A methionine on one of the target's helices lies at the center of this binding site, where a leucine and two phenylalanines from the binder's β-sheet meet it. The target is an ADF-H domain-containing protein from Metastrongylidae, possibly a single domain of it, and the binder is an 88-residue miniprotein.

Target sequence: MSRFITTCGISRGLRERLRSFKFSKSTSLNALILKVDRDAQQIVLEDSIEDCSIDEVRRELSQQPRFVLLSYVLRHADGRLSYPMCLVFYSLKMRSVAHSPLRELAGKQGCSPELQMMYAGSKENVVQECEVTNNFEIRDAEELTKEYLDLRLG

Starting binder: GKKVRAELLGAEPDPDGKDYYVFIMVAKPVIVDGKEYYKVTFFKILLDEDDNIIEAESQSPVSSMNYEDDDFVDLDVSEEIAELVKNA

That methionine is target M117. The site also takes in the target's N-terminal loop around F4 and helical patches around L102 and K123. All structures and binding changes here come from computer prediction, not laboratory measurement. Each design edits the baseline, the best binder so far, and is compared with it.

## Design 1: K3H/F23Y/D48L/E68D

Under these edits, the interface is predicted to become much weaker. Binder Y23 keeps the phenylalanine's contacts with target P113, E114 and M117. L48 loses a backbone hydrogen bond to target R103, the shorter D68 forms its salt bridge with target R95 instead of R152, and H3 gives up a marginal contact. No single edit can be blamed, and the starting binder remains the baseline.

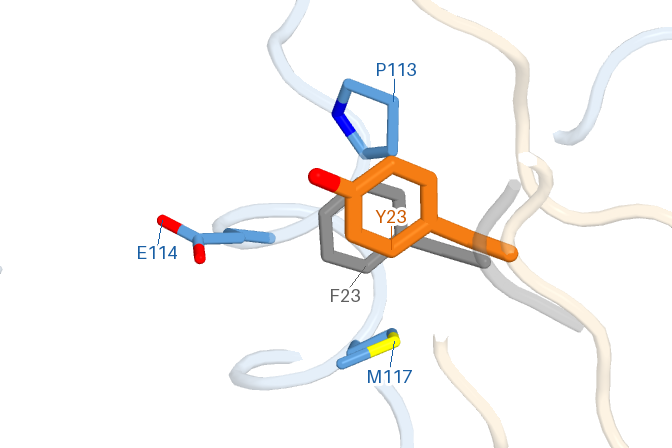
F23Y beside target P113, E114 and M117, with the old side chain gray, the new one orange and target residues blue. Here and below, any dashes link polar atoms that lie close in one sampled model; the text goes by what most predictions agree on, which may be fewer bonds.

## Design 2: A11D/F42H

The prediction for A11D/F42H is much worse. Binder A11 rests against target A106 and forms a backbone hydrogen bond with target G107, whereas D11 only grazes target E104. Binder F42 spans target T6, M117, A120 and G121, but H42 reaches only M117, and the pose shifts. Both edits put polar groups on largely nonpolar surfaces, a likely cause of the loss. Neither is kept.

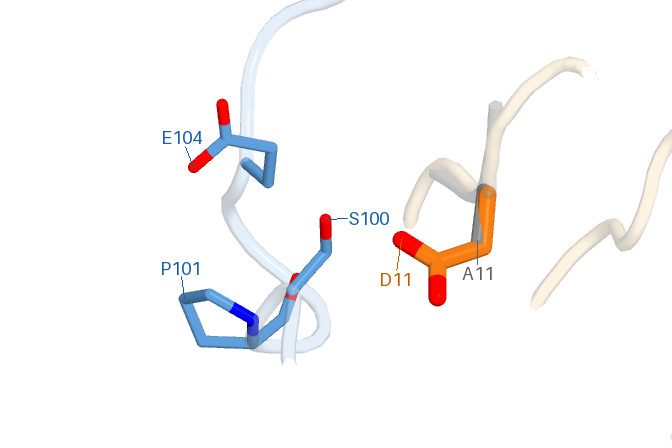
A11D near target S100, P101 and E104, with the old binder laid onto the new pose.

## Design 3: E7K/A11V/P13L/K18I

Predicted binding after these edits is essentially unchanged. The branched V11 adds contact with target L102 and L105, while L13 stays against target A106. K7 trades a salt bridge with target R139 for one with E137, but sits near the like charge of target K93. The backbone of I18 hydrogen-bonds to target R103. Gains and losses may cancel, and the baseline stands.

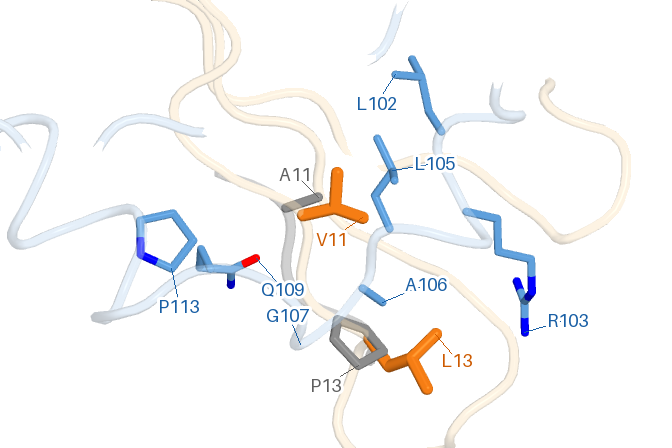
A11V/P13L with target L102, R103, L105 and A106.

## Design 4: V22P/E57D/D74E/V77F

With these edits, the modelled interface becomes much weaker. In the baseline, binder V22 touches target L102, and binder E57 hydrogen-bonds to target S2 and R3. The edited binder cannot be placed reliably, so its contacts are unknown. Proline lacks the amide hydrogen used in strand pairing, so V22P may disturb the sheet, though its effect is not isolated. The edits are dropped.

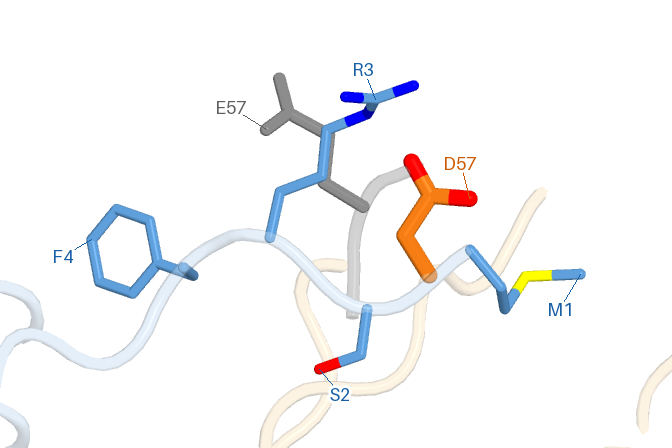
E57D with target M1, S2, R3 and F4.

## Design 5: E7S/P13I/F42T/E49R

The computed verdict on this set is much worse. The small T42 retains target M117 but loses T6, A120 and G121. S7 gives up the salt bridge to target R139, and R49 the backbone hydrogen bond to target R103, although I13 now touches that arginine. As in design 2, losing the broad phenyl ring is a plausible cause. Nothing carries forward.

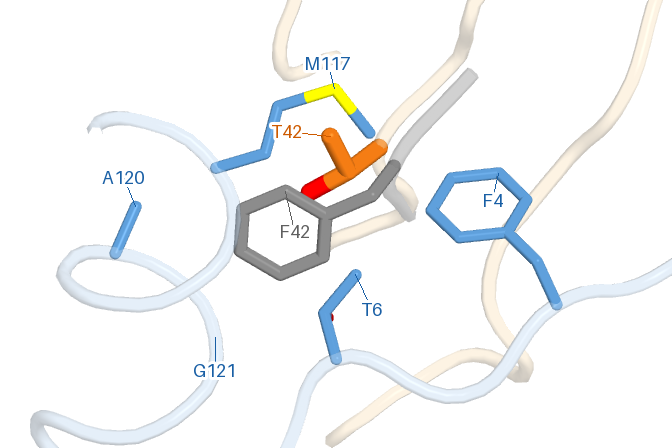
F42T with target F4, T6, M117, A120 and G121.

## Design 6: L8K/L9S/S58D/Y67R

Expected binding after these edits stays about the same. K8 leaves target V97, L102 and L105 for M94, and S9 exchanges contact with target M117 for a hydrogen bond to target S96. R67 leaves target A120 and K123 to pair with E137, while D58 remains peripheral. New polar interactions may offset the lost nonpolar ones. The baseline is retained.

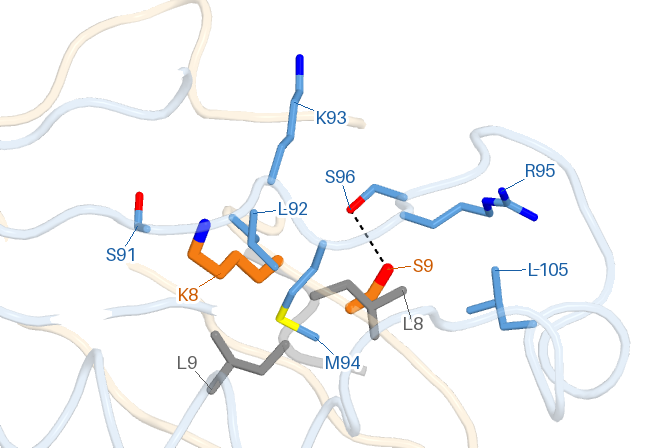
L8K/L9S with target K93, M94, S96 and L105.

## Design 7: F23Y/D70N

Under F23Y/D70N, the predicted interface becomes neither stronger nor weaker, and the baseline stays. Y23 again covers target P113, E114 and M117, and N70, like the aspartate, only brushes target R139. The added hydroxyl appears tolerated, which suggests that the loss in design 1 arises from its other edits.

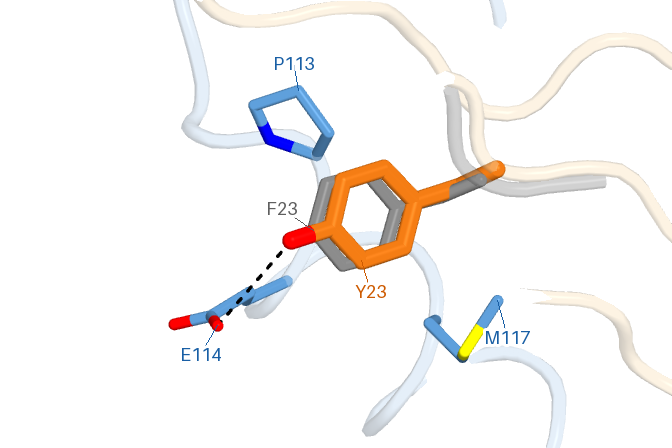
F23Y with target P113, E114 and M117.

## Design 8: F43R/E57K

The prediction for F43R/E57K is worse. R43 reaches target M1. K57 still lies along the target's N-terminal loop but lacks the glutamate's hydrogen bonds, and the salt bridge from binder K44 to target E114 disappears. Added positive charge may sit poorly near target R3. Both edits are discarded.

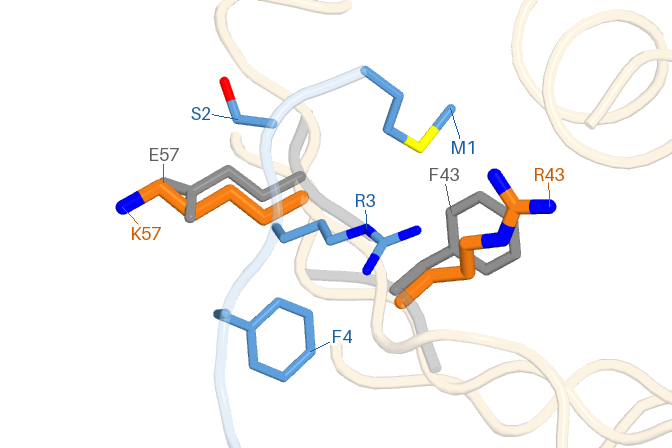
F43R/E57K with target M1, S2, R3 and F4.

## Design 9: P61Q/M65L

Predicted binding after P61Q/M65L is improved. Neither original residue holds a consistent contact. Q61 now hydrogen-bonds to target T7 and the backbone of target G121, while L65 lies against target K123, E124 and V127, where binder N66 loses interactions. Leucine plausibly suits the valine and the hydrocarbon stems of the charged residues. Either edit could supply the gain, and both enter the baseline.

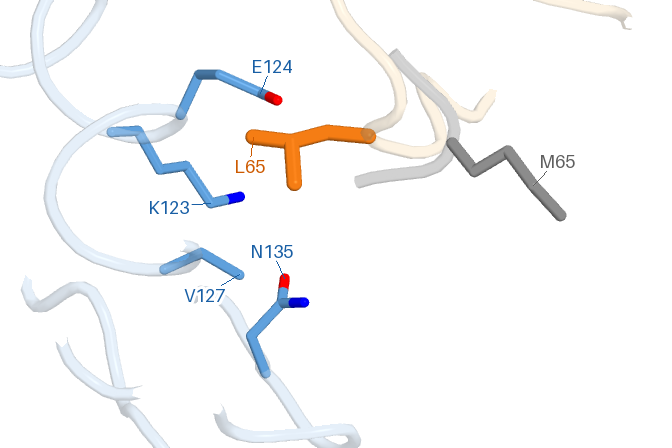
M65L with target K123, E124, V127 and N135.

## Design 10: F23L/S58Y/L65H/D76V

Under these edits, the interface is expected to become much weaker. H65 loses the leucine's hold on target K123, E124 and V127. L23 keeps target P113 and M117 but exchanges E114 for F4. Binder positions 58 and 76 make little contact before or after, so suspicion falls on 23 and 65. The baseline remains design 9.

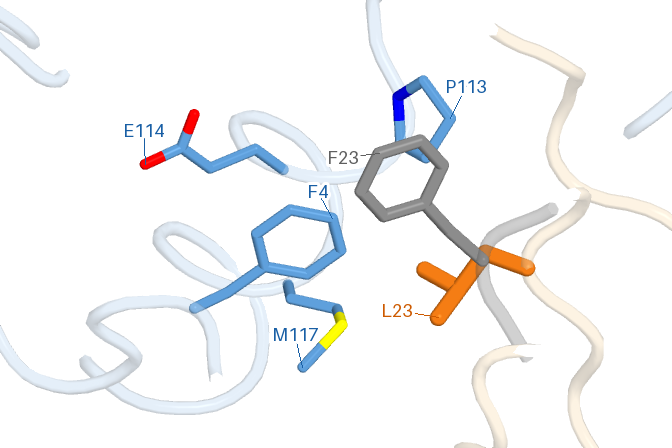
F23L with target F4, P113, E114 and M117.

## Design 11: K18Q/E49H/S64K/D71Q

For this set, the computed verdict is no real difference. Q18 loses a backbone hydrogen bond to target R103 as H49 gains one. K64 keeps its backbone bond to target E124 without the serine's side-chain bond. Q71 sheds both attraction to target R139 and repulsion from target E137. These exchanges appear to balance, and none is adopted.

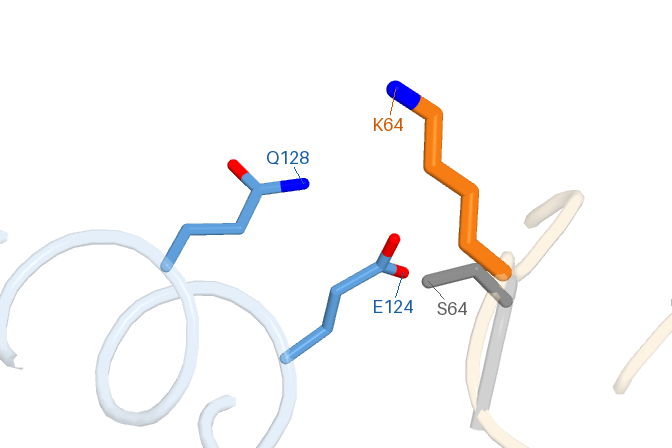
S64K with target E124 and Q128.

## Design 12: A11V/K18E

Modelled binding after A11V/K18E is about level. V11 again adds target L102 and L105 while preserving its backbone hydrogen bonds, but E18 loses contact with target R103. The extra packing may be too modest to matter, or may be offset by that loss. The baseline holds.

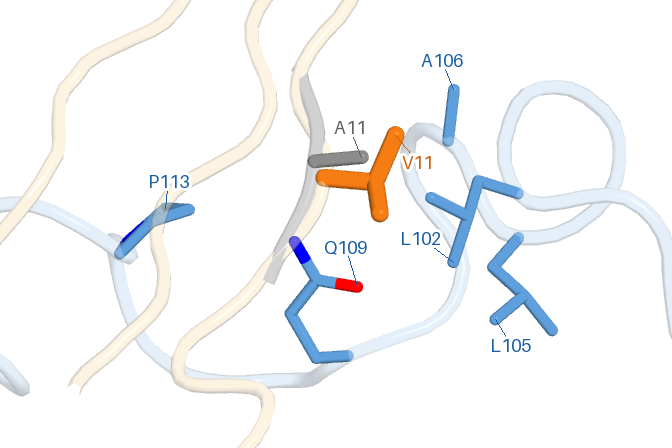
A11V with target L102, L105, A106 and Q109.

## Design 13: E7F/F23N/E57D/L65Y

With these edits, the predicted interface becomes weaker. F7 cannot form the glutamate's salt bridges to target K93 and R139. N23 hydrogen-bonds to the backbone of target P113 but loses target E114. The bulkier Y65 retains only target K123, while D57 touches target M1 and F4. Lost charge pairing and poorer packing could both contribute, and the edits are dropped.

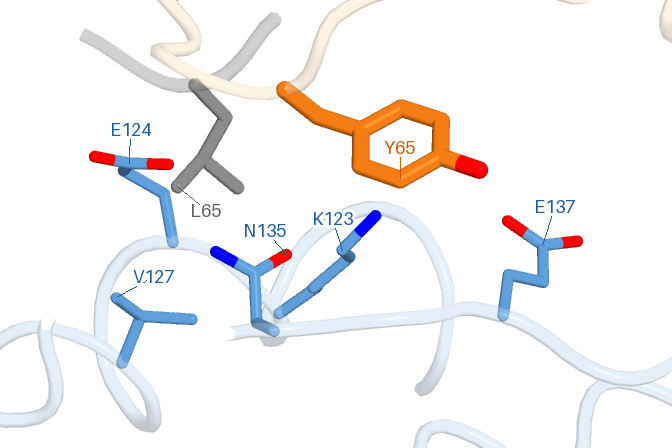
L65Y with target K123, E124, V127, N135 and E137.

## Design 14: A11V/E57F

The prediction for A11V/E57F shows little difference. F57 lies against target R3 as well as F4. V11 makes its wider nonpolar contact, although its backbone bond to target G107 is absent and binder L8 loses target L105. Added contact in one place can evidently accompany losses nearby. Design 9 remains the baseline.

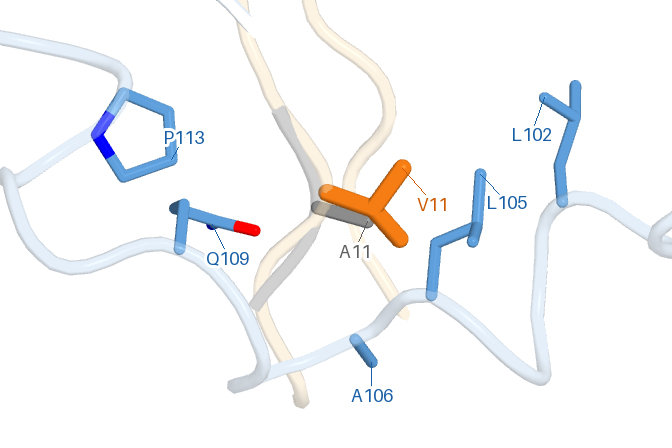
A11V with target L102, L105, A106 and P113.

## Design 15: E57F/D69E

Expected binding after E57F/D69E is essentially unchanged. F57 touches target F4, as the baseline's glutamate already does, and neither acid at binder position 69 engages the target consistently. The ring seems acceptable here without offering a clear benefit, and neither edit is kept.

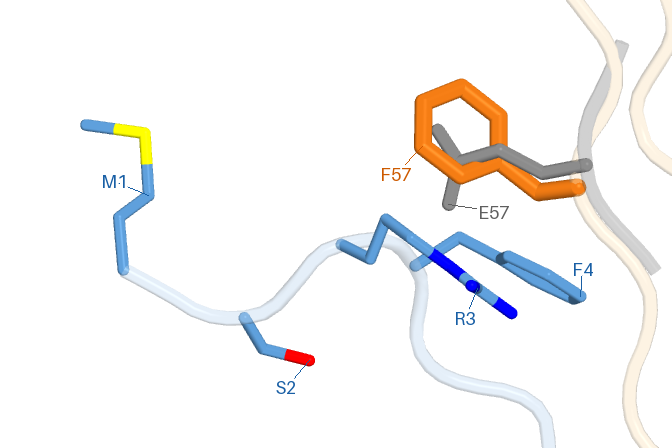
E57F with target M1, S2, R3 and F4.

## Design 16: A11V/P13L/V26T/E57F

Under these edits, the interface is predicted to become stronger. V11 covers target L102, L105 and A106 with its backbone bonds intact. L13 extends from target A106 to R103, and F57 from target F4 to S2 and R3. T26, like the valine, makes no lasting contact. Comparison with design 14 points to P13L, V26T or their interplay with the other edits, although A11V/P13L brings no net gain in design 3. All four edits are kept.

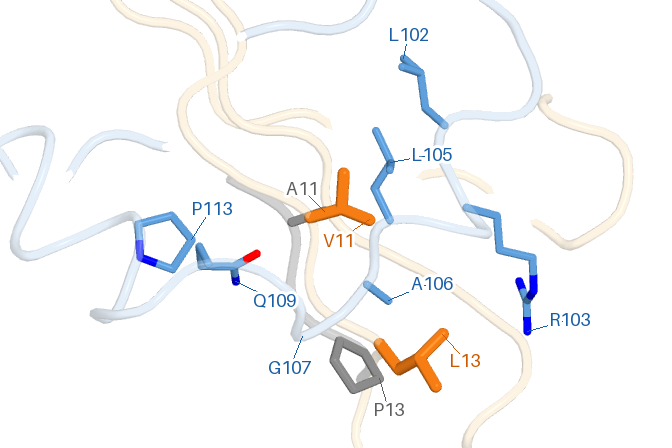
A11V/P13L with target L102, R103, L105, A106 and G107.

## What the target favors

Design 16 is the best overall. It carries A11V/P13L/V26T/E57F/P61Q/M65L, and its confidently modelled interface is predicted to be far better than the starting one.

Final binder: GKKVRAELLGVELDPDGKDYYVFIMTAKPVIVDGKEYYKVTFFKILLDEDDNIIEAFSQSQVSSLNYEDDDFVDLDVSEEIAELVKNA

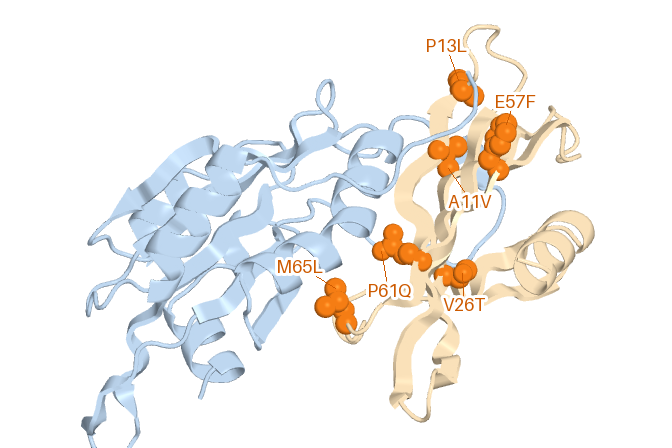
The final complex, with the target pale blue, the binder pale orange and side chains that differ from the start as orange spheres.

The predictions favor an aromatic center over target M117: phenylalanine at binder position 42, and phenylalanine or tyrosine at 23. Around it, they favor leucine at 65 against target K123, E124 and V127, together with a hydrogen-bonding glutamine at 61. Valine at 11 and leucine at 13 suit the helix around target L102, and phenylalanine at 57 suits the target's N-terminal loop, though these show a gain only together and alongside V26T. Glutamate at binder position 7 complements target K93 and R139, while positions 8, 9 and several loop sites appear more forgiving.

The predictions disfavor designs with histidine or threonine at binder position 42, leucine or asparagine at 23, histidine or tyrosine at 65, aspartate at 11, proline at 22, or positive charges at both 43 and 57. Each of these appears with other edits, so the best-supported cautions are those that recur: avoid giving up the aromatic center or the leucine's fit at position 65.